# Designing a nanobody against an ABM domain protein

A glutamate near the end of a helix marked this site, offering a negative charge and hydrogen-bonding atoms beside a largely nonpolar patch. It belonged to an ABM domain-containing protein from Thermodesulfobacteriota, and the binder was a nanobody.

Target sequence: MYISVIKIYPPPGCEKAVIDILDTLKGPVAASTDSLGCTVALEGDERSEGKAVCYTERWRTREALDGHLRSPLYGRLLEAMECSCKEPEVEFYEATDVGGLELVEKARTTKKPAPGEIQERGKV

Starting nanobody: EVQLVESGGGLVQAGGSLGLSCSASGLTFSINTMGWYRQAPGKQREFVARILPISHAEYADTVKGRFTISRDNAKNTVYLQMNSLKPEDTAVYYCSSRLLFIIQYWGQGTLVTVSS

The two are predicted to dock like this:
Amino acid sequence: MYISVIKIYPPPGCEKAVIDILDTLKGPVAASTDSLGCTVALEGDERSEGKAVCYTERWRTREALDGHLRSPLYGRLLEAMECSCKEPEVEFYEATDVGGLELVEKARTTKKPAPGEIQERGKV
Amino acid sequence: EVQLVESGGGLVQAGGSLGLSCSASGLTFSINTMGWYRQAPGKQREFVARILPISHAEYADTVKGRFTISRDNAKNTVYLQMNSLKPEDTAVYYCSSRLLFIIQYWGQGTLVTVSS
């Protein structure tokens, strides 16, 4: 799986305008071959000076990611990135699935049950 | 081919006003940040103003309140209105287009001379 993570720093008061541009990508990206969708989030608390806009996309294949980077649709993302008051952060990752909720449970379960102690999780 | 063509330069008295324009062709104008830079004789080129795709404008401190940048995406044109001109504003003014925070193209420049 391939993940793109983009952080944009809109001028104060321009956050909605940037989010509106990015929102136009949601439908087309969700409809794209080998897409796992995208998310738009505003980062920072109420007291933070100027909020960042975080935009993520997930793609099943490298070919799908590369095709998207070349597409006319990507022009909307370029437009949003230009609306940053400083250089946007752009990162690409290759990700491997390492598990779900059981990973959390294994990491937190370090004690073996004492003899005679009953543990309800994992019962048949 | 990308071209940026400035116009509107000339001689003006101190305290006067002058409007510059820059016509762009060969690029996707609406997604670019457009800007103005200037270079006085014997000095390095310096930032004057820029305007983002969302029409948010930014200015050098030396021109704030006197200069106004604007854009018309339908005409692929960026403007610089210069008011309360000073002899220190004398320079060649260059139009620029930026994408991905890199200035990709420059105009040829237009000379502005402000006489005292």

All structures and binding changes here came from a predictive model's assessment of each interface, and none was measured. Numbering ran sequentially along each chain, without an antibody scheme.

That glutamate, the target's Glu82, initially touched all three of the nanobody's binding loops, CDR1, CDR2 and CDR3. Every substitution was made in the nanobody, and each design was compared with the reference, the best sequence up to that point.

## 1. Pro53Tyr + Ile54Gly

This pair was predicted to bind far worse than the starting nanobody, with no reliable placement on the target. In CDR2, Pro53 had rested against the target's Glu79, Glu82 and Cys83, and Ile54 against its Cys14, Ala17 and Cys83. Exchanging a rigid ring for a bulky one while deleting the neighboring side chain probably spoiled the fit, though either substitution could have been responsible.

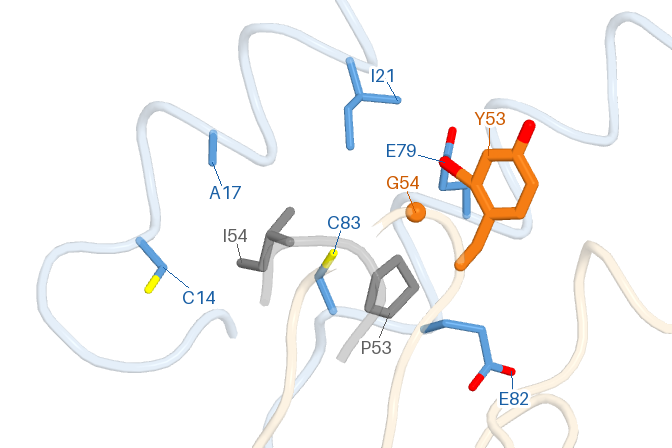
Pro53Tyr + Ile54Gly near target Cys14, Ala17, Glu79, Glu82 and Cys83, with old side chains gray, new ones orange and target residues blue. Each close-up shows one of several predicted models, with close polar atoms joined by dashes; a bond that most other predictions lack is treated as absent in the text.

## 2. Leu52Trp + Leu100Glu

A large drop in affinity was expected here, and the docking was uncertain. Leu52 in CDR2 had contacted the target's Pro11 and Cys83, while Leu100 in CDR3 had covered its Leu78. Tryptophan may have crowded the first spot, and glutamate may have clashed in charge with target Glu82.

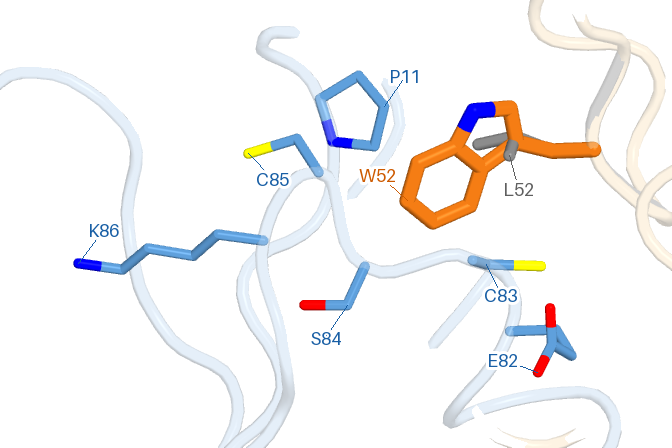
Leu52Trp, overlaid on the earlier pose, near target Pro11, Cys83 and Ser84.

## 3. Leu99Phe

Phenylalanine at this CDR3 position was expected to make a weaker binder. Leu99 had lain against target Glu82, whereas the ring met target Leu78. The binder's Leu100 lost Leu78, and its Phe101 lost a backbone hydrogen bond to Glu82. Although binder Thr33 gained contact with Glu82, the larger side chain seemed to disturb its own loop.

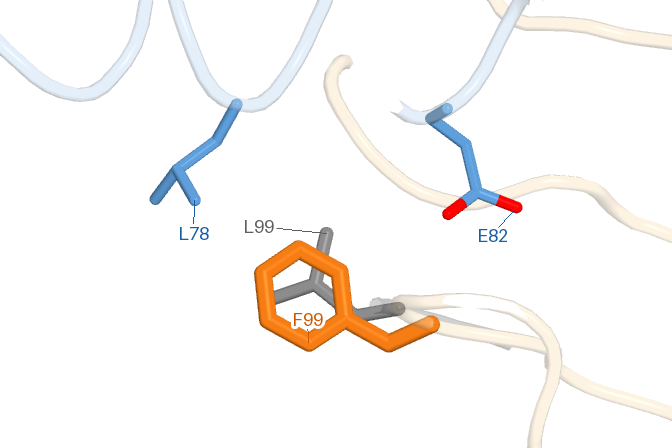
Leu99Phe beside target Leu78 and Glu82.

## 4. Leu52Ile + Phe101Val

Predicted binding fell sharply, and no dependable complex emerged. Phe101 in CDR3 had spread across the target loop at Ser84, Lys86, Glu87 and Pro88, a span valine was probably too short to cover. Isoleucine also reshaped the side chain facing target Pro11 and Cys83, so the effects could not be separated.

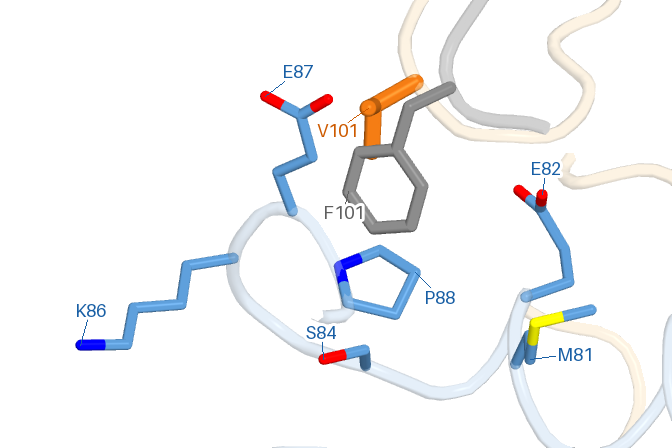
Phe101Val near target Ser84, Lys86, Glu87 and Pro88.

## 5. Leu52Phe + Arg98Lys

The model predicted much worse binding and could not settle on an orientation. Arg98 in CDR3 had formed a salt bridge with target Glu82. Lysine kept the charge but lacked arginine's flat, branched hydrogen-bonding tip, while phenylalanine added bulk beside target Pro11 and Cys83. Either could have contributed.

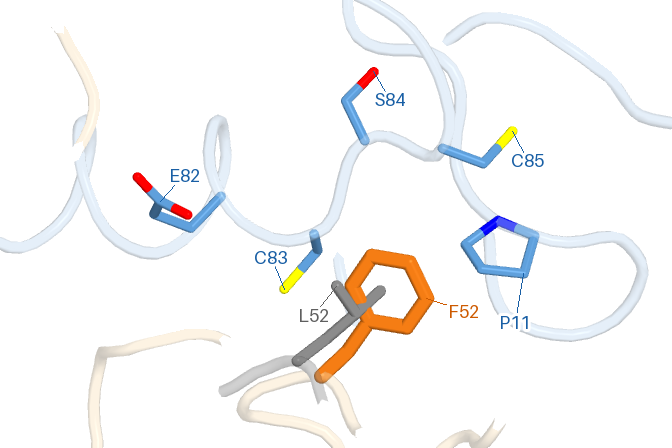
Leu52Phe near target Pro11, Glu82 and Cys83.

## 6. Leu99Lys

Lysine here was expected to reduce affinity greatly. Unlike the leucine nestled against target Glu82, it only grazed that residue and Leu78. Binder Thr33 again gained contact with Glu82, and Phe101 again lost its backbone hydrogen bond. A nearby opposite charge apparently could not replace a well-fitted nonpolar side chain.

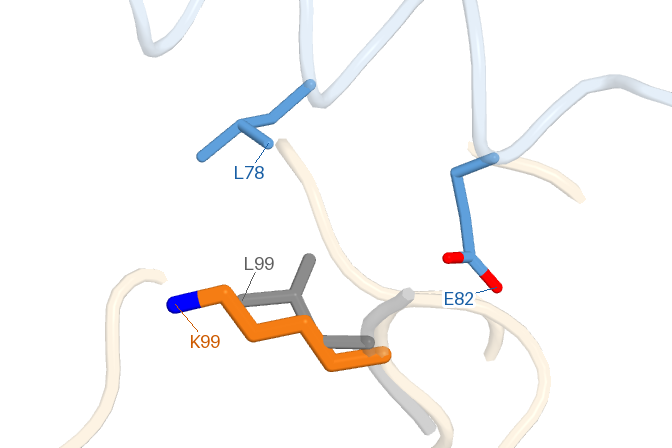
Leu99Lys near target Leu78 and Glu82.

## 7. Leu52Trp + Glu58Phe

This design was predicted to bind worse. Trp52 kept leucine's contacts with target Pro11 and Cys83, added Ser84 and Cys85, and hydrogen-bonded to the backbone of Glu82 and Ser84. In CDR2, Glu58 had brushed target Cys85, while Phe58 found no lasting partner. The richer contacts did not explain the decline, and neither substitution was tested alone.

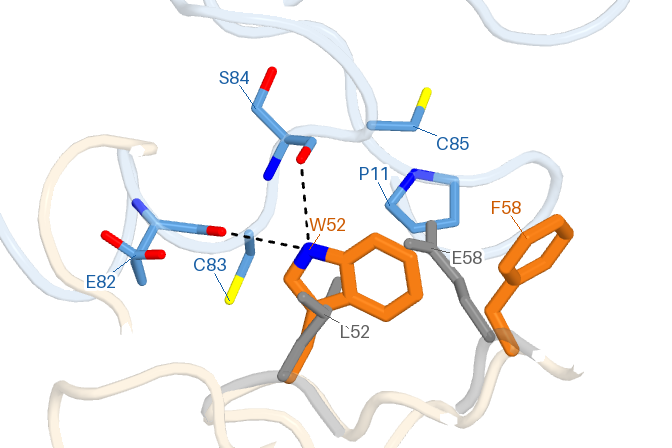
Leu52Trp + Glu58Phe near target Pro11, Glu82, Cys83, Ser84 and Cys85.

## 8. Leu99Val + Leu100Gly

A much weaker binder was expected from this pair. Val99 moved from leucine's contact with target Glu82 to Leu78, and bonded to Glu82 through its backbone. Gly100 kept its own backbone bond but no longer covered Leu78. Binder Arg98 and Phe101 gained contacts with target Glu82 and Met81, respectively, yet these apparently could not offset lost nonpolar bulk and a more flexible loop.

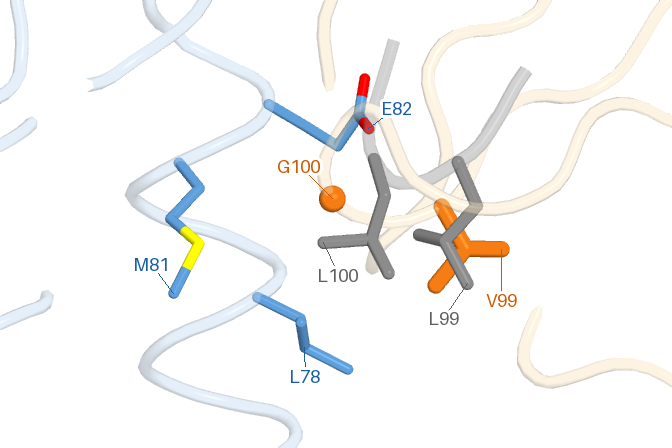
Leu99Val + Leu100Gly near target Leu78, Met81 and Glu82.

## 9. Leu99Thr + Leu100Ile

These substitutions were predicted to bind far worse. Ile100 preserved leucine's interactions with target Leu78 and Glu82, but Thr99 hardly reached Glu82. Binder Phe101 lost its backbone bond to Glu82 while gaining target Cys85, and Thr33 gained contact with Glu82. The pattern resembled the single substitutions at position 99, pointing tentatively to the threonine.

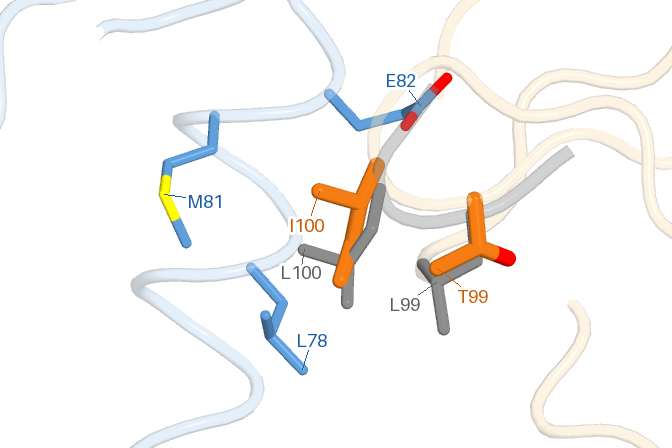
Leu99Thr + Leu100Ile near target Leu78, Met81 and Glu82.

## 10. Leu52Val

Valine was expected to enhance affinity, and this design became the reference. Leucine had touched target Pro11 and Cys83, whereas valine gave up Pro11 and sat against Glu82 and Cys83. The shorter side chain may have let CDR2 settle more snugly against the end of the helix.

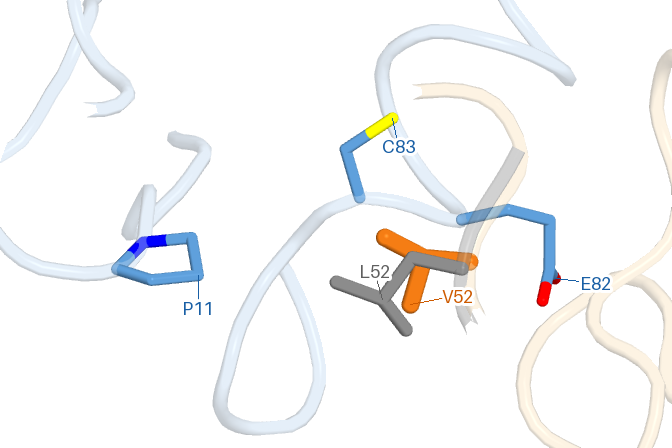
Leu52Val near target Pro11, Glu82 and Cys83.

## 11. Ser30Arg + Leu100Tyr

This pair was predicted to bind better and joined Val52 in the new reference. In CDR1, Arg30 only skimmed target Glu79, as serine had. Tyr100 retained leucine's contact with target Leu78 and its backbone bond to Glu82, while binder Phe101 lost a packing contact with Glu82. The contacts left the gain unexplained. Attraction to the acidic helix or broader cover of Leu78 was plausible, but neither substitution was isolated.

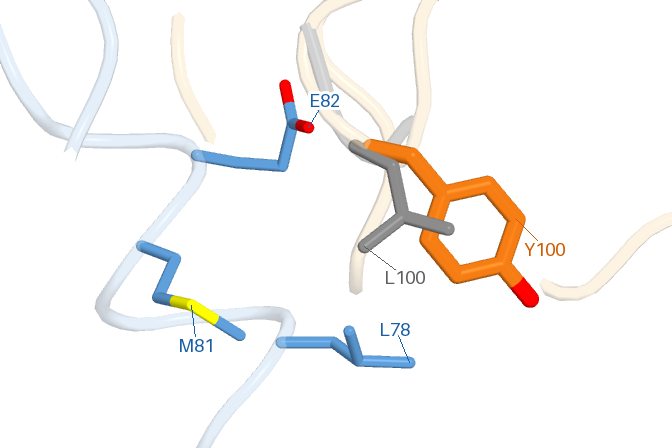
Leu100Tyr near target Leu78, Met81 and Glu82.

## 12. Arg98Lys

On its own, this substitution was expected to reduce affinity severely, and it left no credible binding mode. In the reference, Arg98 both formed a salt bridge with target Glu82 and hydrogen-bonded to its backbone. Arginine's reach and several hydrogen-bond donors probably allowed a grip that lysine's single amino group could not reproduce.

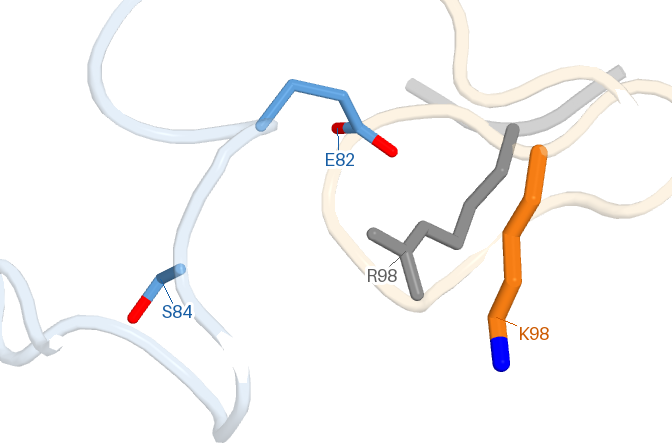
Arg98Lys near target Glu82 and Ser84.

## 13. Tyr100Phe + Phe101Ile

Much worse binding was predicted, with the nanobody's position unresolved. Tyr100, which had lain over target Leu78, lost only its hydroxyl, whereas position 101 lost the ring that spanned target Ser84, Lys86, Glu87 and Pro88. Together with design 4, this suggested a need for an aromatic residue at 101, although both designs carried another substitution.

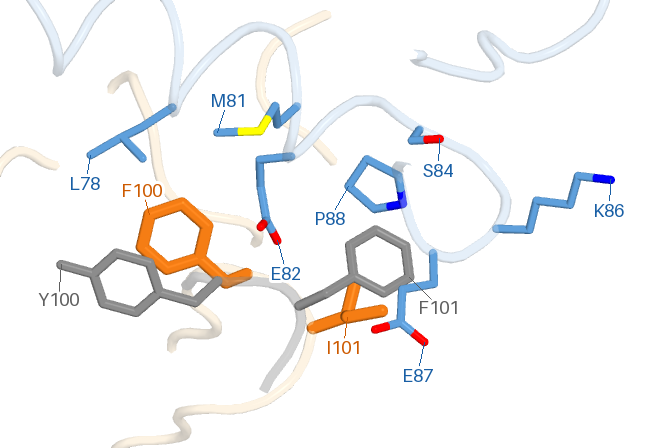
Tyr100Phe + Phe101Ile near target Leu78, Glu82, Ser84, Lys86, Glu87 and Pro88.

## 14. Arg30Ser + Thr33Tyr

This design was expected to be a far weaker binder and could not be placed convincingly. Restoring serine changed only a marginal contact with target Glu79. Thr33 in CDR1, however, had hydrogen-bonded to both the side chain and backbone of target Glu82. Tyrosine's hydroxyl sat much farther from the main chain, making it the likelier cause.

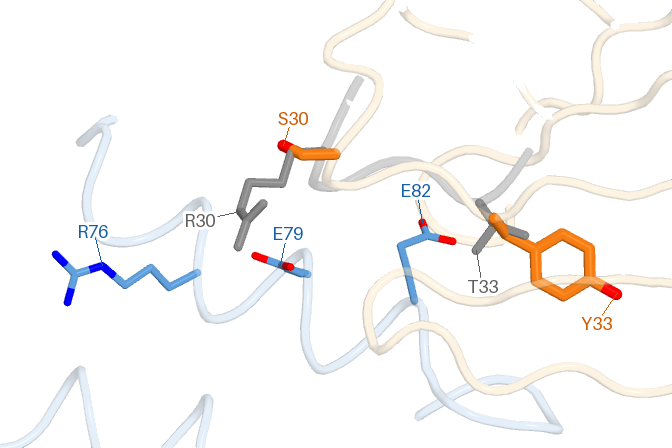
Arg30Ser + Thr33Tyr near target Arg76, Glu79 and Glu82.

## 15. Arg98Asp + Tyr100Phe

Expected affinity dropped steeply, and no trustworthy arrangement was found. Aspartate replaced the salt-bridge partner of target Glu82 with a short side chain of like charge. Since even lysine had fared poorly there, this could account for the result, leaving the role of Tyr100's hydroxyl near target Leu78 unknown.

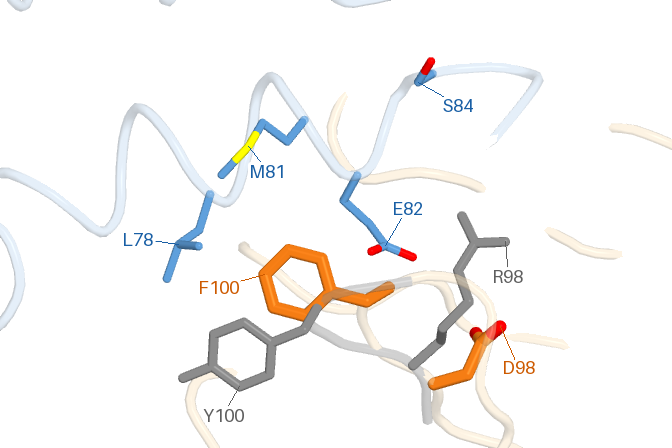
Arg98Asp + Tyr100Phe near target Leu78, Glu82 and Ser84.

## 16. Phe101Tyr

Tyrosine was predicted to bind about as well as phenylalanine, so the reference kept Phe101. The ring still covered target Ser84, Lys86, Glu87 and Pro88, and the backbone bond to Glu82 survived. New hydrogen bonds to the backbone of Ser84 and Lys86 may merely have repaid the cost of taking polar groups away from water.

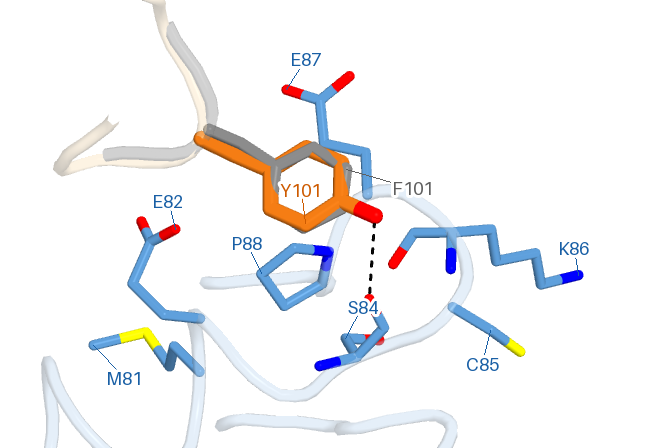
Phe101Tyr near target Glu82, Ser84, Lys86, Glu87 and Pro88.

## 17. Ile31Lys

The prediction was for far worse binding, without a well-defined complex. Ile31 in CDR1 had fitted against the target helix at Gly75, Leu78 and Glu79. Lysine might have paired with Glu79, but a flexible, charged side chain probably suited the nonpolar surface of Gly75 and Leu78 poorly.

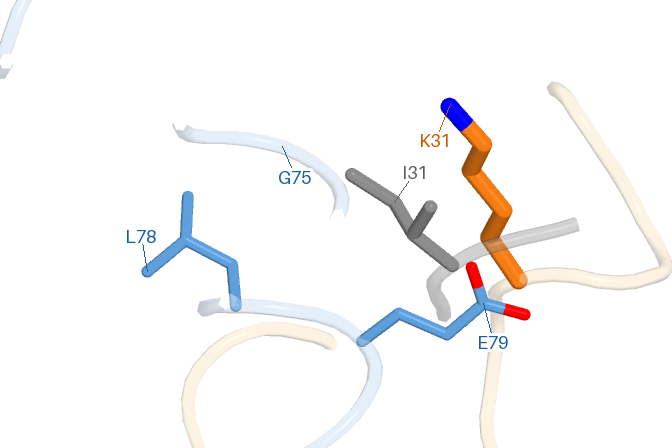
Ile31Lys near target Gly75, Leu78 and Glu79.

## 18. Ile54Ser

Serine was expected to weaken binding greatly, and the docking again became unreliable. Ile54 had bridged nonpolar residues on two target helices, touching Cys14, Ala17 and Cys83. A small polar side chain probably left this patch uncovered, consistent with the result for the glycine-containing design 1.

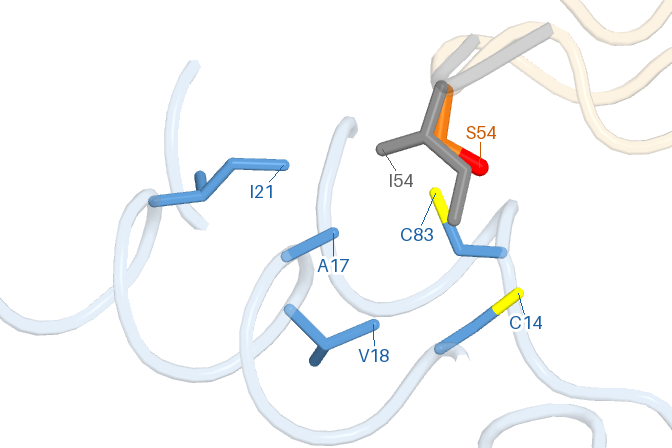
Ile54Ser, overlaid on the earlier pose, near target Cys14, Ala17 and Cys83.

## 19. Pro53His + Glu58Ile

This pair was predicted to bind much worse, with no clear seating on the target. Pro53 had tucked against target Glu79, Glu82 and Cys83, whereas Glu58 had only glanced off Cys85. Losing proline's compact shape and backbone restraint seemed the likelier cause, though it was never tested alone.

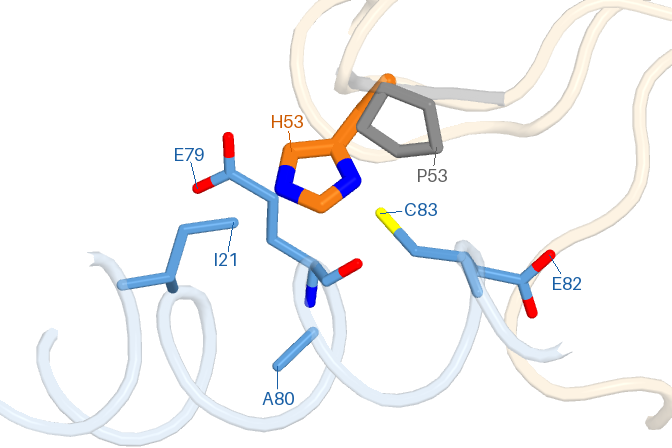
Pro53His, overlaid on the earlier pose, near target Glu79, Glu82 and Cys83.

## The best design and what the target favored

The best overall was design 11, carrying Ser30Arg + Leu52Val + Leu100Tyr. It was predicted to bind far better than the starting nanobody, and its interface was modelled with confidence.

Final nanobody: EVQLVESGGGLVQAGGSLGLSCSASGLTFRINTMGWYRQAPGKQREFVARIVPISHAEYADTVKGRFTISRDNAKNTVYLQMNSLKPEDTAVYYCSSRLYFIIQYWGQGTLVTVSS

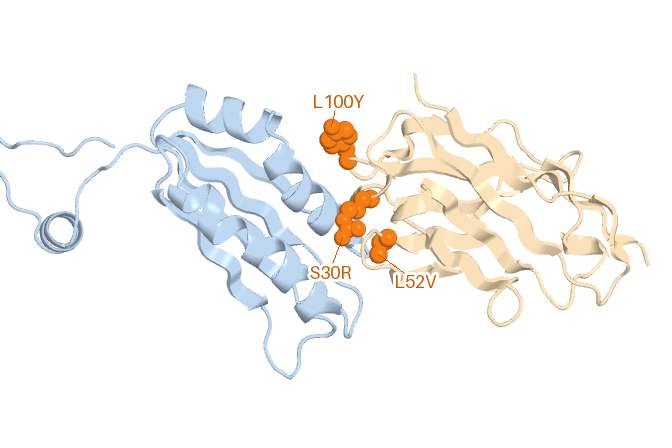
The final complex, with the target pale blue, the binder pale orange and side chains that differ from the start as orange spheres.

The predictions favored a binder built around the target's Glu82. Arginine at 98 supplied the salt bridge, a small hydroxyl-bearing threonine at 33 added hydrogen bonds, and the backbone at 100 and 101 completed the grip. Leucine at 99 appeared to support that arrangement, since every design replacing it had lower predicted affinity.

Around this polar center, the predictions favored closely fitted nonpolar side chains: isoleucine at 31 against target Gly75 and Leu78, compact valine and proline at 52 and 53 against Cys83, and isoleucine at 54 against Cys14 and Ala17. His56 also touched target Pro11 and Cys14 but was never varied. Tyrosine at 100 and arginine at 30 were favored as a pair, while either phenylalanine or tyrosine at 101 suited the target loop from Ser84 to Pro88.

The clearest things to avoid were lysine at 31, 98 or 99, phenylalanine at 99 and serine at 54. Paired substitutions also argued, less directly, against bulky rings at 33, 52 or 53, acidic residues at 98 or 100, and losing the ring at 101. Neither extra contacts nor a complementary charge was enough on its own to raise predicted affinity.